Client: The target is alkaline shock protein 23 from Clostridia. The site is a strand, the loop leading into it and the neighbouring helices.

Target sequence: MGEGREYVSRPDEMGNIHISEDVMAVIAAAAALEVEGVGSLAANLGNDLVEMLGGKKNLAKGVRVSSNEDGSLTVDVGILVKYGYTIPEVAAKVQDAVFSSLENTSGLTPACVNVNVSGITFDRDAKRPQ

Starting minibinder, 85 residues: SMPYFSAIIAPTRVEIEFRYEDAFIILEFRKPKLDKERRRKYIIHVYPLILALLKILIKEEDDPEVKRELEAIYREVARLLKEAQ

Predicted complex (target, then binder):
């Protein structure tokens, strides 16, 4: 009944470090949101249902961390890009930001970071006919 | 729930734990003799990760009592990291 999978890094004579997948996902989500041109993380990766059931914010929204069979990590990030930004450029910057943040904070480099752009957000007013 | 931080750094073991809700970071190590440089390595290896997580949690936390406790943990971990460097 573990909440998230443990990810272990074992330097010689330093023991085991156990980092939950939720920690990795929260860090990745924060990194993605800081990239210029990212409007929001995409809600369709399933994490939002858990947040709704628990009544708490889901800081890992739009991010999935999973282990490959060879023990490496895959990070999947869903984003919406702000209107006026070039989607491939924003996606590449998100990929780089997530790689850098995880390496700088945890020392772990994922085998890959996949960025899925689900759409575009607009910074327009919310005026609607009444 | 409240965040939890504990660090035991002793000549025969190091146990560092941070938990808040579903997030956790745990290091556990036992050895008959740990010199100061090895204990320093555990701090330098683990505390920056805890600080990075805390920074995110503090920014997003709405409950002022929980936020205050997260900030207190942040200050203590940051102080200990600075002393180890």

Consultant: Every structure and binding effect here is inferred by computation, and none is measured. The binder's third strand pairs with the target's strand, while its first helix lies across the adjoining surface. Each step is compared with the baseline, the best design so far.

Client: What does L49Y do, in the binder's first helix?

Consultant: Predicted binding is much weaker. Binder Leu49 rests against the target's Ile19, Thr105 and Ser106, and with tyrosine the model finds no reliable binding arrangement. The larger ring and its hydroxyl probably fit this spot poorly, and leucine stays.

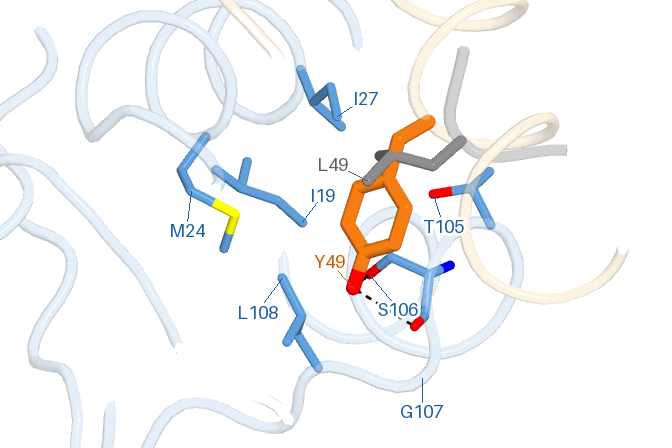
L49Y, with the old side chain gray, the new one orange and target residues blue, including Ile19, Thr105 and Ser106. Only one of the repeated predictions is pictured each time, with dashes for its possible hydrogen bonds; the text counts only contacts that most of the models share.

Client: And I25Y with E28A, on the third strand?

Consultant: That pair ranks far lower. Binder Ile25 touches target Val23, and binder Glu28 pairs its backbone with target Asn16. The variant cannot be placed confidently. Alanine can still make backbone bonds but favors strands only weakly, while tyrosine may crowd Val23, so either swap could be responsible.

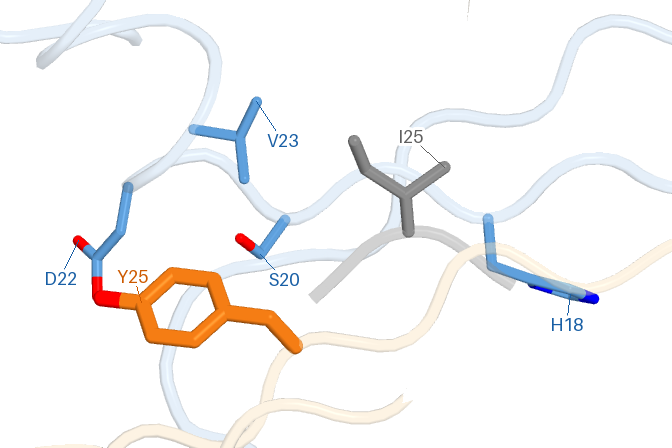
I25Y overlaid on the earlier pose, near target His18, Ser20 and Val23.

Client: What about E60N, toward the end of the first helix?

Consultant: Predicted affinity increases, and Asn60 joins the baseline. Glutamate makes a salt bridge and a backbone hydrogen bond with target Lys57 and lies against target Leu59. The shorter, neutral asparagine keeps only the Leu59 contact, so the contacts don't explain the gain.

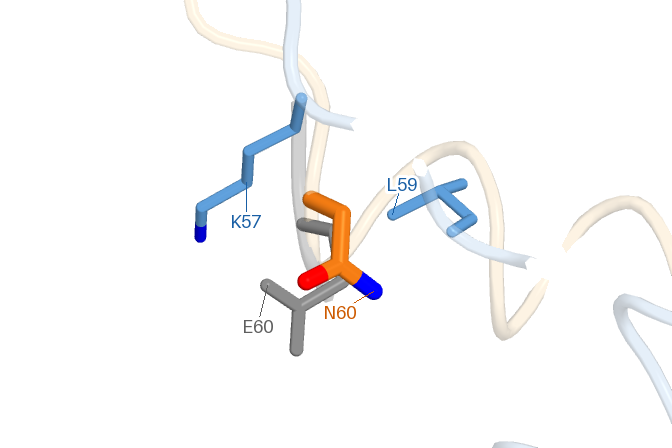
E60N beside target Lys57 and Leu59.

Client: How does I56H fare, one turn earlier?

Consultant: Predicted binding is about the same, so Ile56 stays. Isoleucine covers target Val26, Ile27 and Ala30, and histidine trades Ile27 for Ala29. Binder Tyr20 and Glu21 pick up target Lys57, and Glu21 replaces binder Asn60 against target Leu59. These changes may offset one another.

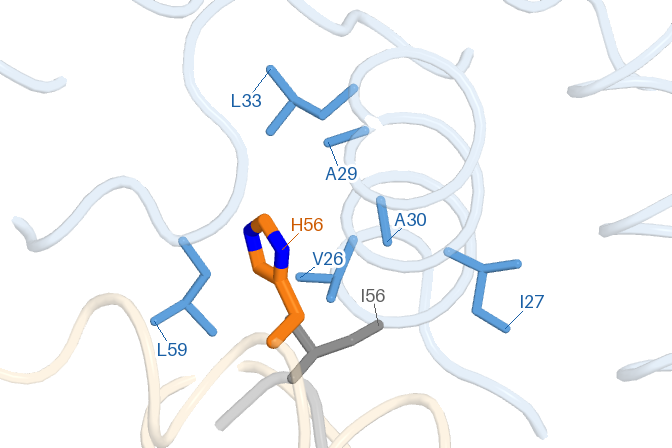
I56H among target Val26, Ile27, Ala29 and Ala30.

Client: Suppose that helix takes H45M and I56L together?

Consultant: They are predicted to diminish binding sharply. Binder His45 touches target Pro11 and Ile17, whereas methionine reaches only Ile17. Leu56 meets the same target residues as isoleucine, and binder Phe29 even gains target Asp12 and Ile17. Such modest shifts hardly explain the drop, and neither swap is isolated.

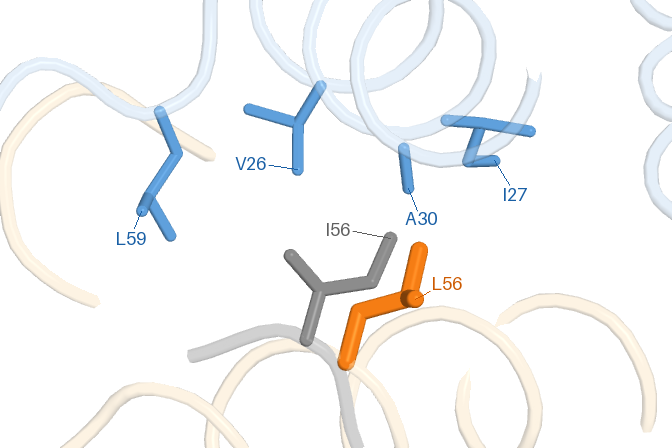
I56L facing target Val26, Ile27 and Ala30.

Client: What comes of Y20F in the second strand, D22K in the following loop and F29L in the third strand?

Consultant: Predicted binding is stronger, and all three carry forward. Binder Tyr20 has no steady partner, but phenylalanine settles against target Leu53. Binder Asp22 sits near the target's negative Glu3 and Asp22. Lysine plausibly relieves that repulsion, though it loses a backbone hydrogen bond to target Ser20 and only grazes target Arg5. Binder Leu29 keeps target Met14 and releases Gly15. The credit belongs to the set.

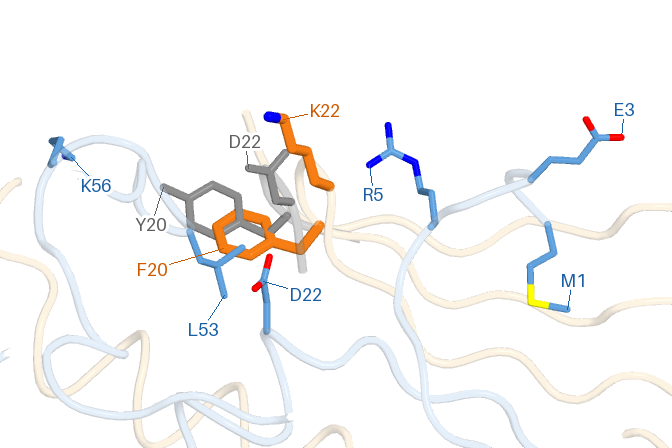
D22K and Y20F with target Glu3, Arg5, Asp22 and Leu53.

Client: And R30I, in the loop after the third strand, with L49W?

Consultant: By the model, that variant is far less likely to bind, and its placement is uncertain. Binder Arg30 hydrogen-bonds to the target backbone at Asp12, Glu13 and Met14. Isoleucine's side chain cannot donate hydrogen bonds, and tryptophan may be too bulky for leucine's place beside target Ile19.

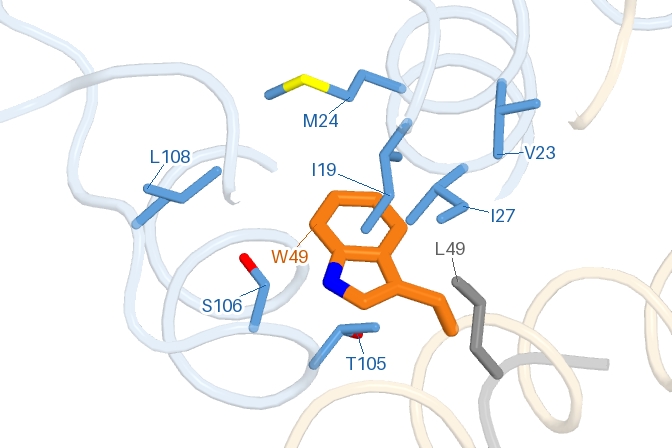
L49W near target Ile19, Thr105 and Ser106.

Client: What if E28D on the strand accompanies K41A on the helix?

Consultant: Predicted affinity decreases steeply, with no dependable complex. Besides its backbone pairing, binder Glu28 hydrogen-bonds to target His18, which the shorter aspartate may not reach. Binder Lys41 forms a salt bridge with target Glu13 and leans on Met14, and alanine lacks both its charge and its length.

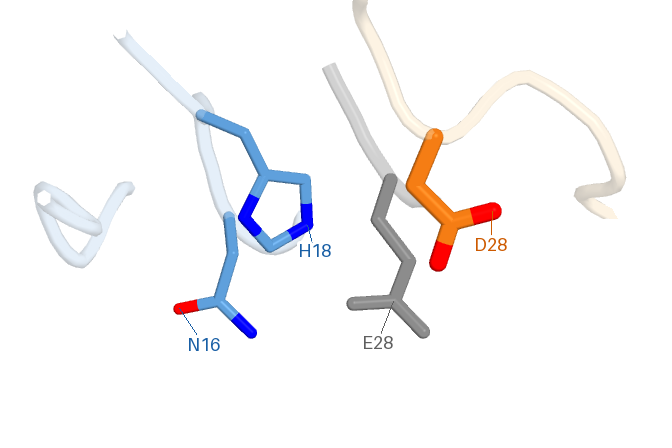
E28D beside target Asn16 and His18.

Client: What follows from R13E in the second strand, R30D in the loop and L57P in the helix?

Consultant: Predicted binding is far weaker, and the model cannot seat the binder reliably. Binder Arg13 has no lasting target contact, and binder Leu57 only skims target Leu59, but proline could break the helix there. Aspartate at 30 would put a negative charge near target Asp12 and Glu13, where arginine makes hydrogen bonds. The drop cannot be assigned to any one swap.

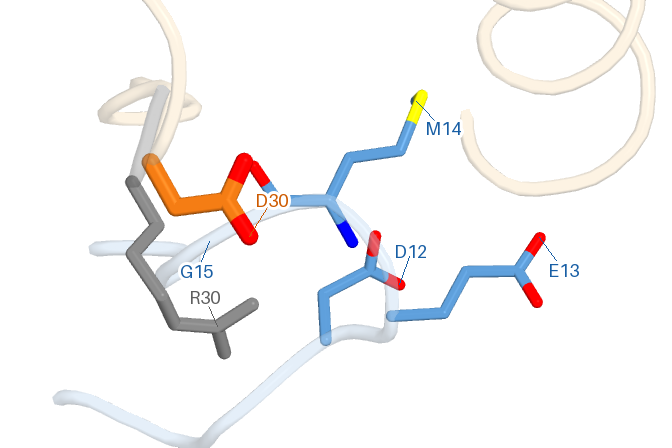
R30D beside target Asp12, Glu13, Met14 and Gly15.

Client: How about R19K, in the second strand?

Consultant: It ranks far lower, despite keeping the positive charge. Neither side chain touches the target steadily, and the only contact lost is between binder Phe24 and target His18. The size of the drop remains unexplained.

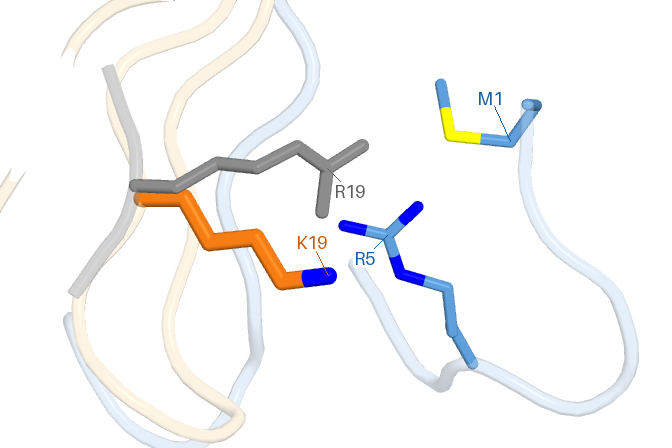
R19K with target Met1 and Arg5.

Client: What do I26N in the third strand, K31V in the loop and R38Y in the helix do?

Consultant: Together they make predicted binding much weaker and leave the docking unresolved. Binder Ile26 both pairs with and lies against target His18, while binder Arg38 rests on target Met14, which binder Lys31 just brushes. Asparagine suits strands less than isoleucine and might loosen the pairing, though the other swaps could matter too.

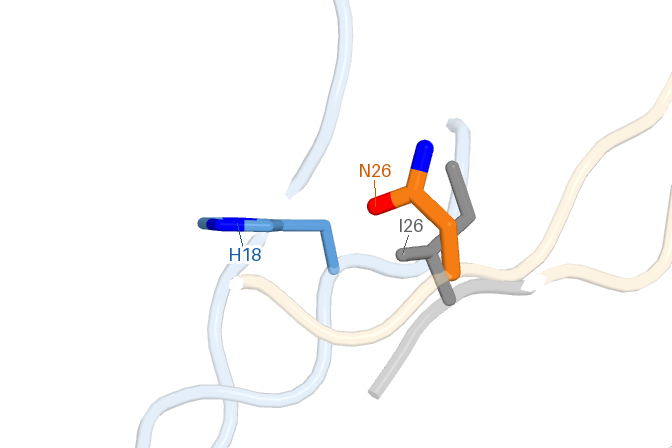
I26N next to target His18.

Client: And A23I, early in the third strand, with K41E?

Consultant: Predicted affinity decreases greatly, and the binder shifts position. Its residue 23 moves from target Leu53 to Val23. Glu41 loses lysine's hold on target Glu13 and Met14, plausibly because two negative charges now meet. A new salt bridge from binder Glu21 to target Lys56 apparently doesn't compensate.

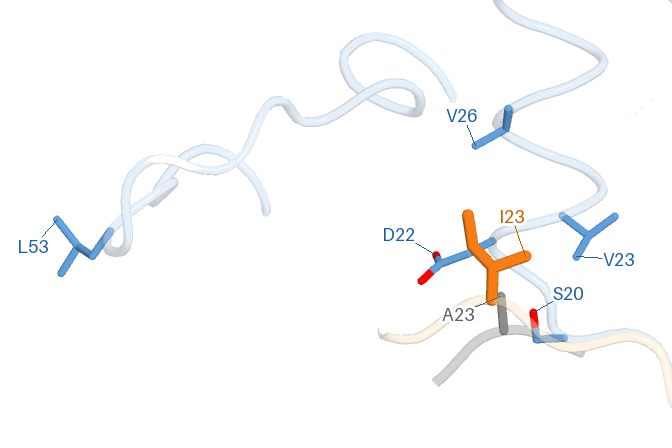
A23I near target Val23, Val26 and Leu53.

Client: What does L49V do alone?

Consultant: It is predicted to diminish binding greatly. Valine still touches target Ile19 and Ser106 but loses Thr105, and binder Ala23 parts from target Leu53. Hydrophobic character alone seems insufficient, since valine is one carbon smaller and probably underfills the space.

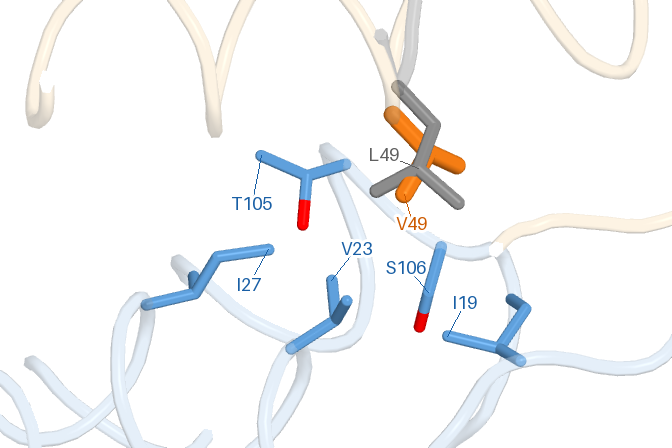
L49V facing target Ile19, Thr105 and Ser106.

Client: What about R30F in the loop with P48R in the helix?

Consultant: The pair is predicted to boost binding and enters the baseline. Phe30 gives up arginine's hydrogen bonds to target Asp12 and Glu13 but retains the backbone pairing with Met14 and the contact with Gly15. Binder Lys31 now pairs with Met14 too, and binder Lys22 gains target Ser20 and Asp22, although some strand packing is lost. Neither residue at 48 holds the target, but removing proline may steady the helix. Their contributions cannot be separated.

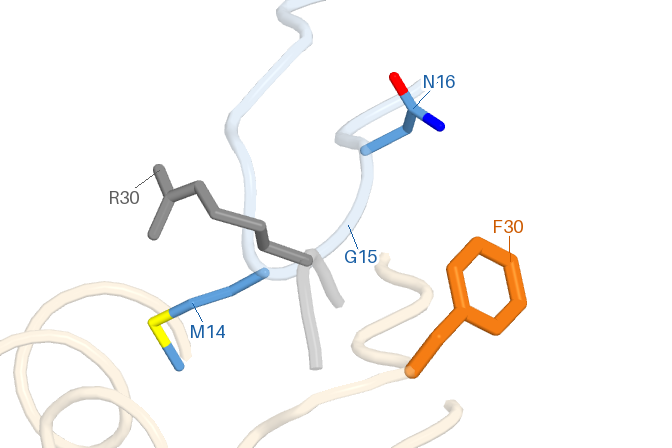
R30F, with the old binder overlaid on the new pose, beside target Met14, Gly15 and Asn16.

Client: How does a step combining K22N, L29Y and L49S turn out?

Consultant: It ranks far lower, without a trustworthy pose. In the baseline, binder Lys22 lies against target Asp22, and binder Leu29 against target Met14. Asparagine removes a complementary charge, tyrosine adds bulk, and the small, polar serine probably leaves target Ile19 poorly covered.

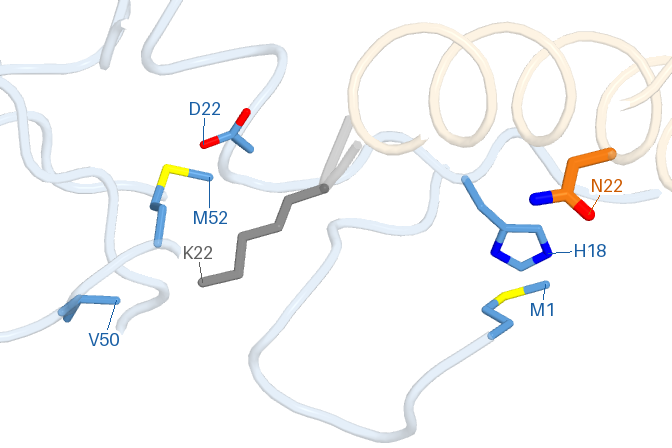
K22N overlaid on the earlier pose, near target His18, Asp22 and Met52.

Client: And K22Y, L27Q and H45N, spanning loop, strand and helix?

Consultant: Predicted binding is far weaker, and no clear arrangement emerges. Binder Leu27 covers target Ile17, a greasy partner for polar glutamine. Binder His45 now hydrogen-bonds to target Arg10 and the backbone of Ser106, which asparagine may fail to bridge. Tyrosine also removes the charge beside target Asp22. Any of these could contribute.

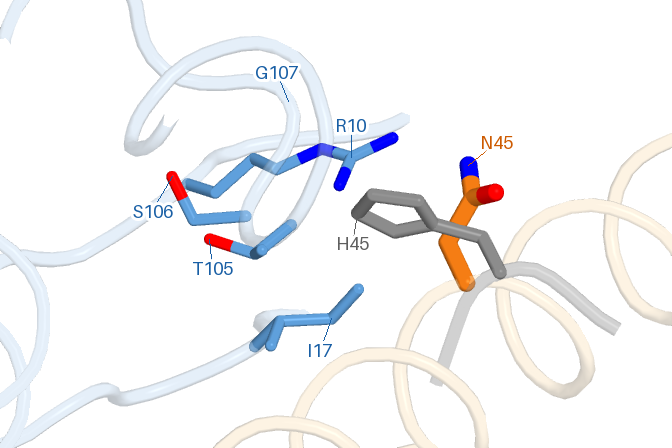
H45N among target Arg10, Ile17 and Ser106.

Client: What happens with L49Q?

Consultant: The model makes it much less likely to bind and cannot settle on a pose. Glutamine has ample reach, but it would put a polar amide where leucine meets target Ile19, Thr105 and Ser106. Burying that group is probably costly.

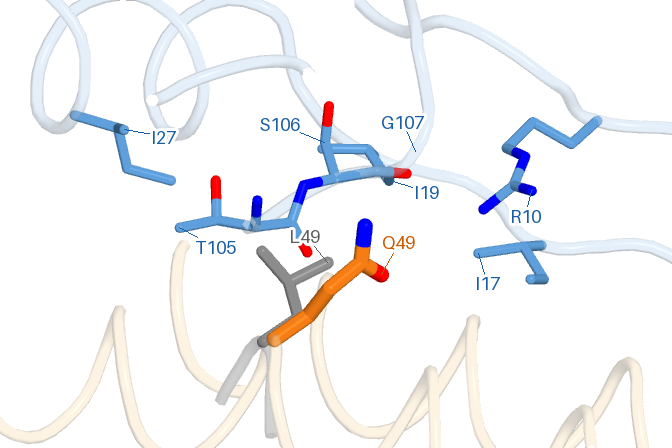
L49Q overlaid on the earlier pose, near target Ile19, Thr105 and Ser106.

Client: And L49Y on the present baseline?

Consultant: Again predicted affinity decreases sharply, with no credible placement. The swaps adopted elsewhere don't appear to make room for a ring where leucine meets target Ile19.

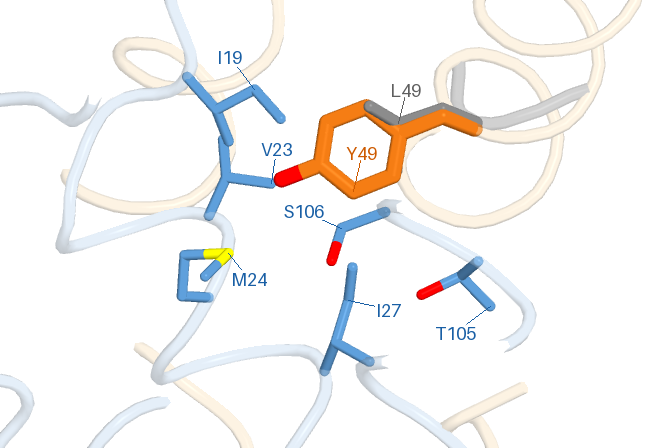
L49Y overlaid on the earlier pose, among target Ile19, Ile27 and Thr105.

Client: What about K22W in the loop with F24Y on the strand?

Consultant: That design ranks far lower. Both residues keep their backbone bonds to target Ser20. Trp22 spreads onto target Val23 and Val26, while Tyr24 trades target Tyr7 for Glu6, His18 and Ile19. However, binder Tyr42, His45 and Leu53 lose their respective contacts with target Ile17, Arg10 and Val26. The added bulk may gain local contact at the helix's expense.

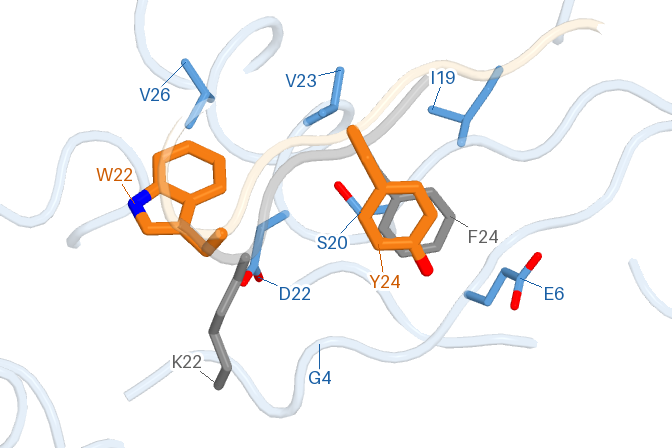
F24Y and K22W with target Glu6, Ser20, Asp22, Val23 and Val26.

Client: Which design is best overall?

Consultant: The one carrying Y20F, D22K, F29L, R30F, P48R and E60N. Its predicted binding is far stronger than the start's, and its interface is modelled confidently.

Final sequence: SMPYFSAIIAPTRVEIEFRFEKAFIILELFKPKLDKERRRKYIIHVYRLILALLKILIKNEDDPEVKRELEAIYREVARLLKEAQ

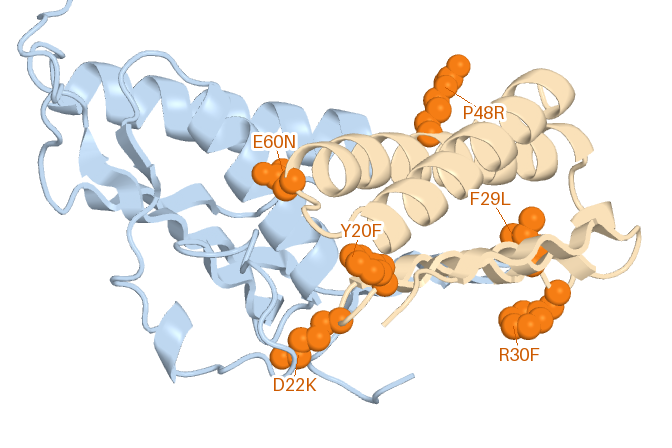
The final complex, with the target pale blue, the binder pale orange and side chains that differ from the start as orange spheres.

Client: So what does this target want from a binder?

Consultant: The predictions favor backbone pairing from binder residues 24, 26, 28, 30 and 31 to target Ser20, His18, Asn16 and Met14. Along that stretch they favor hydrophobic Phe24, Ile25, Ile26, Leu27 and Leu29, with Glu28 reaching target His18.

On the binder's helix, the clearest preference is leucine at 49, against target Ile19, Thr105 and Ser106, where smaller, polar and aromatic replacements all rank far lower. Binder Leu53 and Ile56 cover the hydrophobic patch around target Val26, with histidine tolerated at 56. Binder His45 supplies hydrogen bonds, and asparagine outranks glutamate at 60.

The predictions also lean toward positive binder residues at 22, 38 and 41, near the target's acidic groups, although that evidence comes from combined swaps. They favor keeping binder Arg19, for unclear reasons, and avoiding like charges across the interface, polar replacements for the strand's hydrophobic residues, and bulk that costs the helix its contacts.